Shaping a nanobody against a STAS/SEC14 domain protein

Let's begin with an aspartate. It sits on a helix of our target, a STAS/SEC14 domain-containing protein from Nitriliruptor sp., a negative charge amid leucines and phenylalanines. Everything we discuss, structures and outcomes alike, comes from a structure prediction model and may not reflect real binding.

Here is the target: MEGTSMMRRLEKSHDKVIGYSLSGEVTDDEYTQLASELRDEIAKHDAIRVLFRLSDLKLSSFFTALDERLSFLRENRDDVERVAVVTDDTATQLLSKAAQAGPVELQTFSSDDESKAWAWLE

And here is the starting nanobody: QVQLQESGGGLVQAGSSLRLACAATGSISDFALLGWYRQAPGKQRGMVAIILGGTYEIYADSVKGRFTISRDNAKNTVYLQMNSLKPEDTATYYCHAIKLIETEGNNDVEQYWGQGTQVTVSS

A model of the two together, with the target as the first chain:
């Protein structure tokens, strides 16, 4: 039994706007579950907008499976309309900026601006 | 610690092809970003083509269909194949790499840039 996860769906999620919190060392099983949940939301809403709140995330573990996570975006780019990344971490800010040039519309927000991130996804 | 050296630039006529190479002094297999940027005089440096992770390629709209990025991890080299060159592609082309560094309580990056190679496309 595990009452707490390093990945958790955010309570402000509604309709096609889905939020997740990622912290610490997120396991491969948790990333797989995230992908499954996003695919289910796409099937339900045809297209989704996603917020990722990153706090104290172990980036080396995250980027060890980087191809799998980027493959999801590549395979579902027509169905993911917007991605907001909420982070105060310099590494994720830099990589999110590079990813903004990709096919999925993405913006990066500081934790102080999370409310603006939710508004941008509406 | 990693050094990047570009080669393959030159003066060519519009419609020609060039292949740029970026040789690294160390392994490129674990970099989070590898790619090419360019800067023309009086303009800001801009992304041309990058690989995020192992295989996720992103291209600037102005080069899609004409340019192809690739990597050879055995040779620690990143390539940019540039076809159907236009005068607007004239710029200094820079190789760029980002390596993730996890330190105690922090995540950081090491960014590497090459010295640049000139591509000039005459009409």
């Amino acid at each position: 039994m595990e009452g707490t996860s390093m990945m958790r769906r955010l309570e402000k999620s509604h309709d096609k706007v889905i939020g997740y919190s990622l912290s610490g060392e997120v396991t491969d099983d948790e990333y797989t579950q995230l992908a499954s949940e996003l695919r289910d939301e796409i099937a339900k809403h045809d297209a989704i907008r996603v917020l990722f709140r990153l706090s104290d995330l172990k980036l080396s573990s995250f980027f060890t499976a980087l191809d799998e996570r980027l493959s999801f975006l590549r395979e579902n780019r027509d169905d993911v309309e917007r991605v907001a990344v909420v982070t105060d971490d310099t590494a994720t800010q830099l990589l999110s900026k590079a990813a903004q040039a990709g096919p999925v519309e993405l913006q990066t927000f500081s934790s102080d601006d999370e409310s603006k991130a939710w508004a941008w996804l509406e | 610690q990693v050094q990047l050296q570009e080669s393959g630039g030159g003066l060519v006529q519009a419609g020609s092809s060039l292949r740029l190479a970026c040789a690294a002094t160390g392994s490129i297999s674990d970099f989070a970003l590898l790619g090419w940027y360019r800067q023309a005089p009086g303009k800001q440096r801009g992304m041309v083509a990058i690989i995020l992770g192992g295989t996720y390629e992103i291209y600037a709209d102005s080069v899609k269909g004409r340019f192809t990025i690739s990597r050879d991890n055995a040779k620690n080299t990143v390539y940019l194949q540039m076809n159907s060159l236009k005068p607007e592609d004239t710029a200094t082309y820079y190789c760029h790499a980002i390596k993730l560094i996890e330190t105690e309580g922090n995540n950081d990056v090491e960014q590497y840039w090459g010295q640049g190679t000139q591509v000039t496309v005459s009409s």

Numbering runs sequentially along each chain, without an antibody scheme. Initially, the binder's CDR2 loop hydrogen-bonds through its backbone to that aspartate, target Asp67, while CDR1 and CDR3 meet the helix carrying target Leu94 and Leu95. Each step edits the working design, our best so far, and is compared with it.

We start with Gly53Ser and Tyr56Ile in CDR2 and Leu100Phe in CDR3. Together they are predicted to diminish binding sharply. Originally, Gly53 grazes target Leu66 and Asp67, Tyr56 lies against target Leu70 and Arg74, and Leu100 meets target Leu95. The variant cannot be placed reliably, so we cannot assign blame, and we keep the starting design.

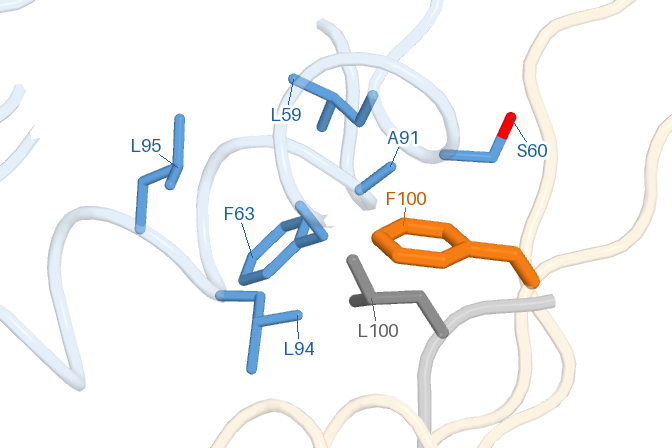
Leu100Phe near target Phe63, Leu94 and Leu95, with the old side chain gray, the new one orange and target residues blue. Only one of the repeated predictions is pictured each time, with dashes for its possible hydrogen bonds; a bond that most other predictions lack is treated as absent in the text.

Next come Ile58Phe in CDR2 and Lys99Arg in CDR3, for a large predicted loss. Ile58 nestles against target Ala99, Ala101 and Gly102, while Lys99 has no lasting partner. A ring may be too bulky there, but the edits come together and the binding mode becomes uncertain. We keep neither.

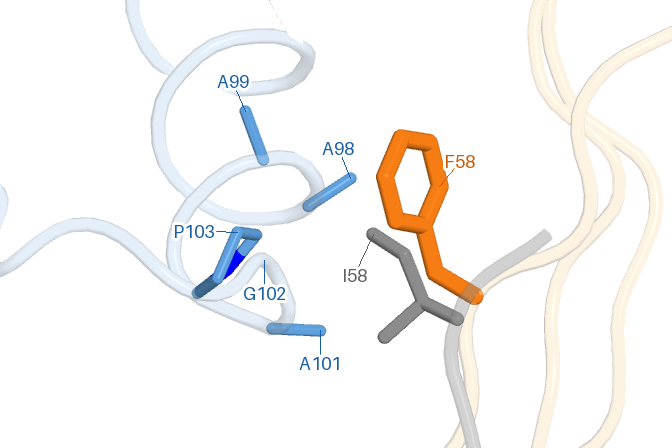
Ile58Phe beside target Ala99, Ala101 and Gly102.

Now take Ile98Arg in CDR3, which is predicted to be deleterious. The isoleucine rests on target Leu94; with arginine, the model finds no convincing arrangement. A charge probably suits this greasy surface poorly, so isoleucine stays.

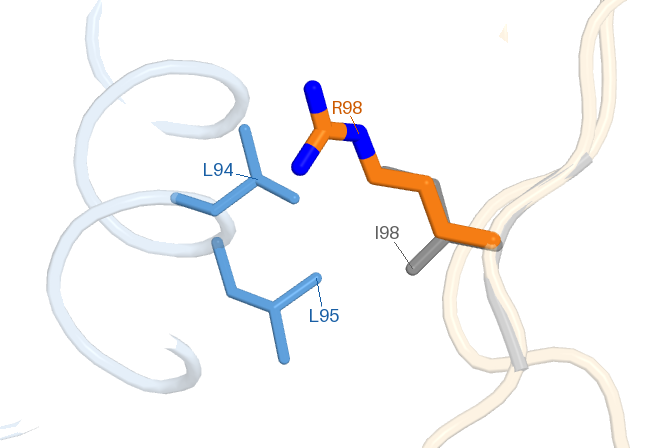
Ile98Arg near target Leu94 and Leu95, overlaid on the working design's pose.

Ile98Trp and Asn107Leu, both in CDR3, give a variant that is far inferior by the score. The first puts a bulky ring where isoleucine meets target Leu94. The second removes an amide that hydrogen-bonds to the backbone of target Leu57. Either could explain why no dependable complex emerges, and we drop both.

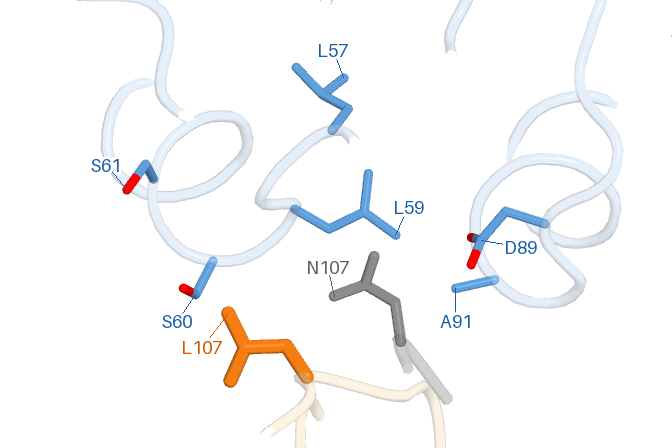
Asn107Leu near target Leu57, Leu59 and Asp89, overlaid on the working design's pose.

Back in CDR2, Gly54His is predicted to boost binding. Glycine offers only a backbone hydrogen bond to target Asp67. Histidine keeps it, adds a side-chain hydrogen bond to the same aspartate, and leans against both that residue and target Phe63. A polar ring plausibly suits this junction of acid and aromatic. Farther off, binder Asn106 and Asn107 gain hydrogen bonds to target Thr90, while binder Val109 leaves target Leu94. This becomes the working design.

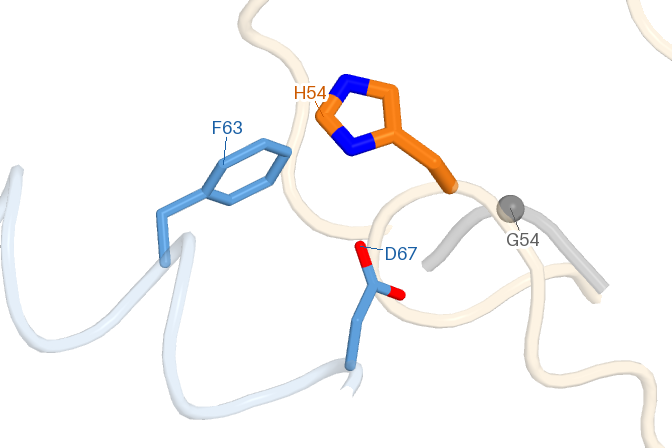
Gly54His with target Phe63 and Asp67.

We then pair Leu52Arg in CDR2 with Asn107Ile in CDR3, and the model finds the result much less likely to bind. Leu52 sits against target Leu70, Ala98 and Ala99, and Asn107 now hydrogen-bonds to target Leu57 and Asp89. We have put charge on a nonpolar patch and grease on a polar one, and either may be why the docking turns uncertain. Both edits are discarded.

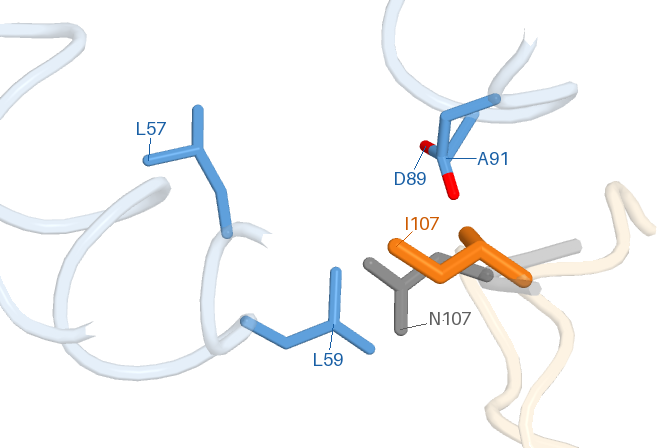
Asn107Ile near target Leu57 and Asp89, overlaid on the working design's pose.

The next step combines Asp30Ser in CDR1, His54Arg in CDR2 and Asn106Arg in CDR3, for a predicted gain. Arg54 retains the backbone bond and the contact with target Phe63, and forms a salt bridge with target Asp67. Position 30 only brushes that phenylalanine, before and after, while Arg106 gives up the bonds to target Thr90. Elsewhere, binder Tyr56 reaches target Leu73, and binder Asn107 trades target Leu59 for Phe62. The charge pairing is an attractive explanation, but no variant isolates it. All three edits go forward.

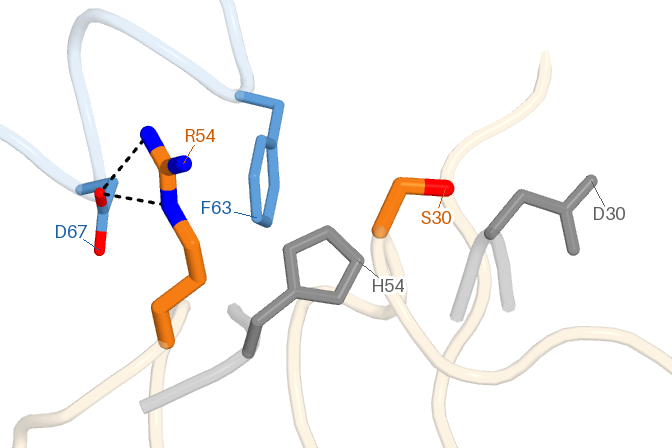
His54Arg and Asp30Ser with target Phe63 and Asp67.

In CDR1, Ser29Tyr with Phe31Leu is predicted to be beneficial. Both positions merely skim target Phe63, before and after, so their own contacts don't explain it. However, binder Ser30 now settles against that phenylalanine, and binder Thr55 gains a hydrogen bond to target Ser71 and a contact with target Arg74. Perhaps the loops seat differently. The pair joins the working design.

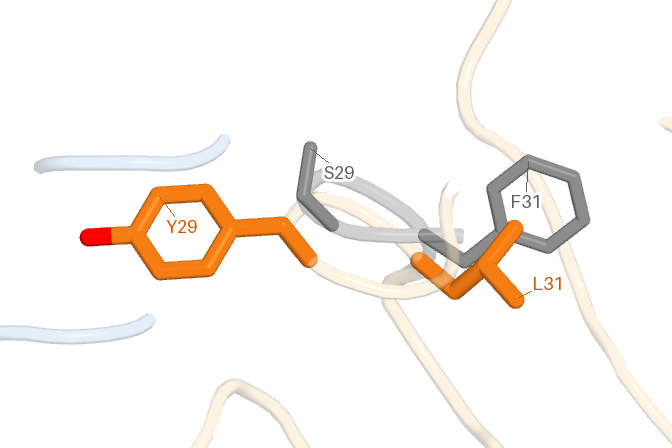
Phe31Leu and Ser29Tyr, with no target residue close enough to be drawn.

Nearby in CDR1, Leu33Gln is predicted to diminish binding. Either side chain makes only glancing contact with target Leu95 and Ala98, though binder Thr55 slips away from target Arg74. The leucine may help support the loops, but the contacts tell us little. We retain it.

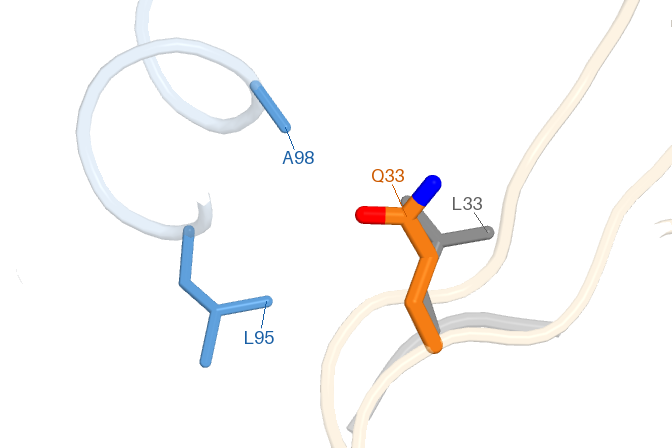
Leu33Gln near target Leu95 and Ala98.

What about Leu100Ile in CDR3? It brings a large predicted loss. In the working design, leucine lies against target Phe62 and Phe63. Isoleucine keeps Phe63 but exchanges Phe62 for target Leu59, Ala91 and Leu95. Meanwhile, binder Ser30 and Arg54 lose target Phe63, and binder Thr55 loses its bond to target Ser71. Branching nearer the backbone seems to shift the whole fit, so leucine stays.

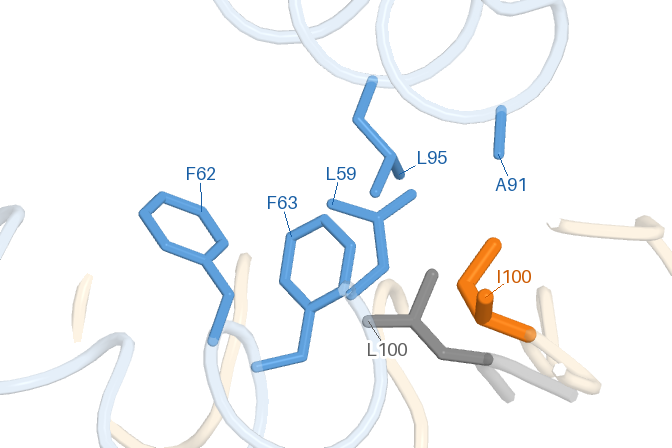
Leu100Ile among target Leu59, Phe62, Phe63, Ala91 and Leu95.

Tyr56Phe, in CDR2, is predicted to be strongly deleterious. The ring still meets target Leu70, Arg74 and Pro103, but no longer Leu73. Binder Thr55 loses target Ser71 and Arg74, and binder Arg54 loses target Phe63. Only a hydroxyl has gone, and it shows no hydrogen bond to the target, so its role may be to help position the loop. We keep tyrosine.

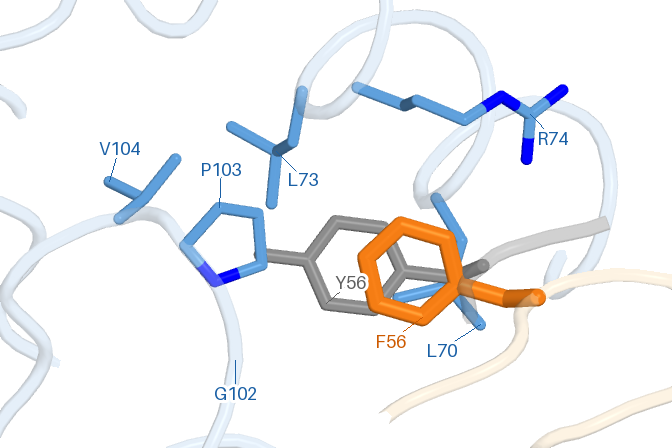
Tyr56Phe with target Leu70, Leu73, Arg74 and Pro103.

Now we combine Leu31Ile in CDR1 with Leu52Ile and Tyr56Lys in CDR2. By the model, this variant is far less likely to bind. Leu31 is peripheral, but Leu52 covers target Ala98 and Ala99, and lysine replaces a broad ring with a positive charge beside target Arg74. Repulsion is conceivable, though without a trustworthy pose we cannot separate the edits. None is kept.

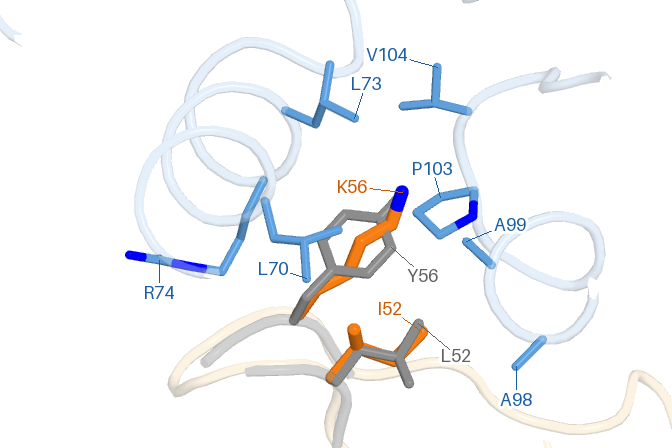
Tyr56Lys and Leu52Ile near target Leu70, Arg74, Ala98 and Ala99, overlaid on the working design's pose.

Leu52Glu, Arg54Met and Tyr56Met, all in CDR2, are predicted to diminish binding greatly. They bring an acid to target Ala98 and Ala99, remove the charge that pairs with target Asp67, and take the ring away from target Leu70. Any of these could matter, and the model settles on no clear complex. The working design stands.

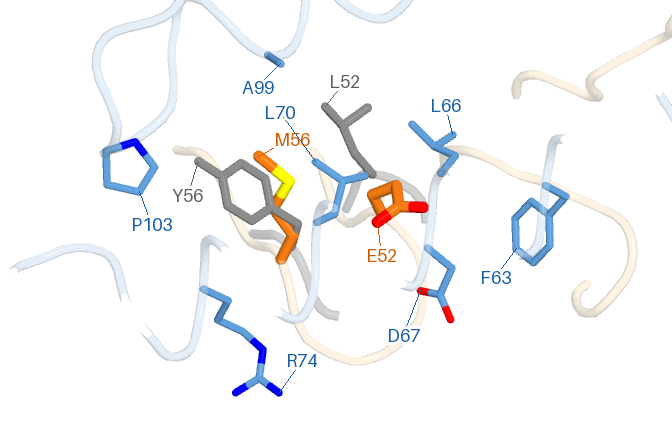
Tyr56Met and Leu52Glu near target Leu70, Arg74 and Ala99, overlaid on the working design's pose.

Then we try Leu52Phe alone, which is far inferior by the score. Like leucine, the ring touches target Ala98 and Ala99, and it also reaches target Leu70 and Leu95. Yet binder Ser30 and Arg54 lose target Phe63, and the bond from binder Thr55 to target Ser71 disappears. The extra bulk probably displaces its neighbors; touching more does not guarantee fitting better. Leucine remains.

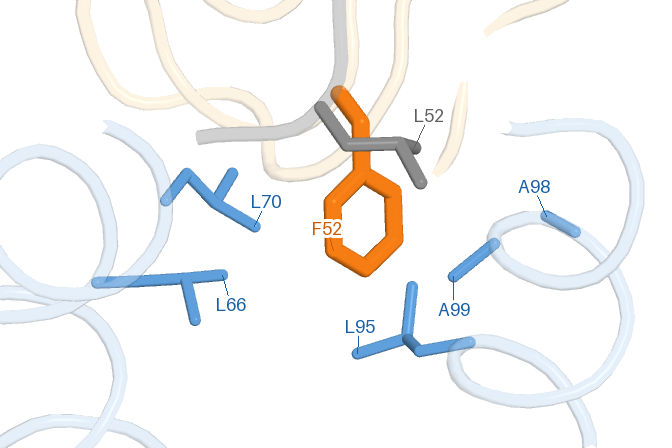
Leu52Phe among target Leu70, Leu95, Ala98 and Ala99.

Ser30Asn and Ala32Val in CDR1, with Thr55Ser in CDR2, produce a predicted loss. Valine extends alanine's contact with target Leu95 to Phe63 and Leu66, but Asn30 withdraws to the fringe of target Phe63, and binder Ile98 loses target Leu95. Ser55 hydrogen-bonds to target Arg74 instead of Ser71. We cannot say which trade costs most, and all three edits are set aside.

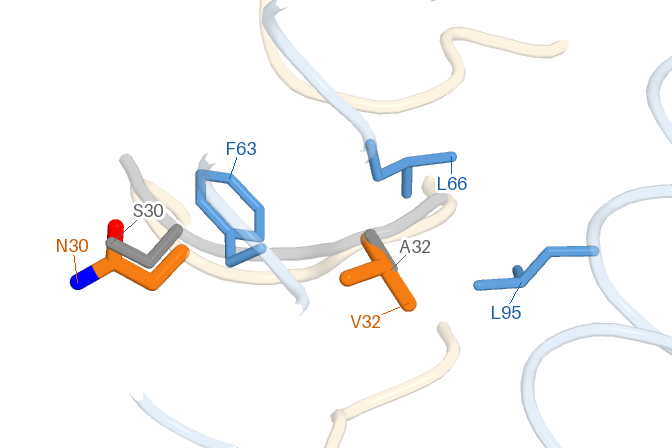
Ala32Val and Ser30Asn near target Phe63, Leu66 and Leu95.

Our best design therefore carries Ser29Tyr, Asp30Ser, Phe31Leu, Gly54Arg and Asn106Arg. It is far superior to the start by the score, although its predicted interface is only moderately confident.

Here is its sequence: QVQLQESGGGLVQAGSSLRLACAATGSIYSLALLGWYRQAPGKQRGMVAIILGRTYEIYADSVKGRFTISRDNAKNTVYLQMNSLKPEDTATYYCHAIKLIETEGRNDVEQYWGQGTQVTVSS

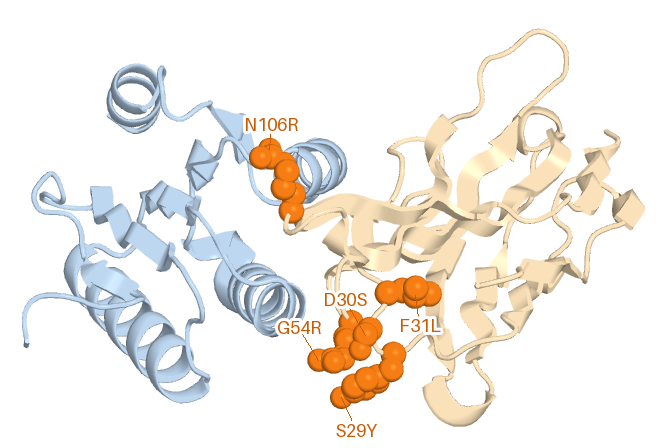
The whole final complex, with the target pale blue, the binder pale orange and side chains that differ from the start as orange spheres.

So what does this target want? The predictions favor a hydrogen-bond donor at binder position 54 that pairs with target Asp67 and leans on Phe63: histidine improves on glycine, and arginine features in the best design. Beside it, they favor binder Thr55 facing target Ser71, and Tyr56, hydroxyl included, across target Leu70, Leu73, Arg74 and Pro103.

Around these, the model prefers medium-sized aliphatic side chains: binder Leu52 and Ile58 by target Ala99, Ile98 on target Leu95, and Leu100 against target Phe62 and Phe63. Small binder residues at 30 and 32, and Asn107 bonded to the backbone of target Leu57, complete the picture, though these and Thr55 and Ile58 are never edited alone.

The predictions argue against arginine at binder position 98, glutamine at 33, phenylalanine at 52 or 56, and isoleucine at 100. Above all, they favor preserving the hold on target Phe63 and Ser71 over collecting extra hydrophobic contacts.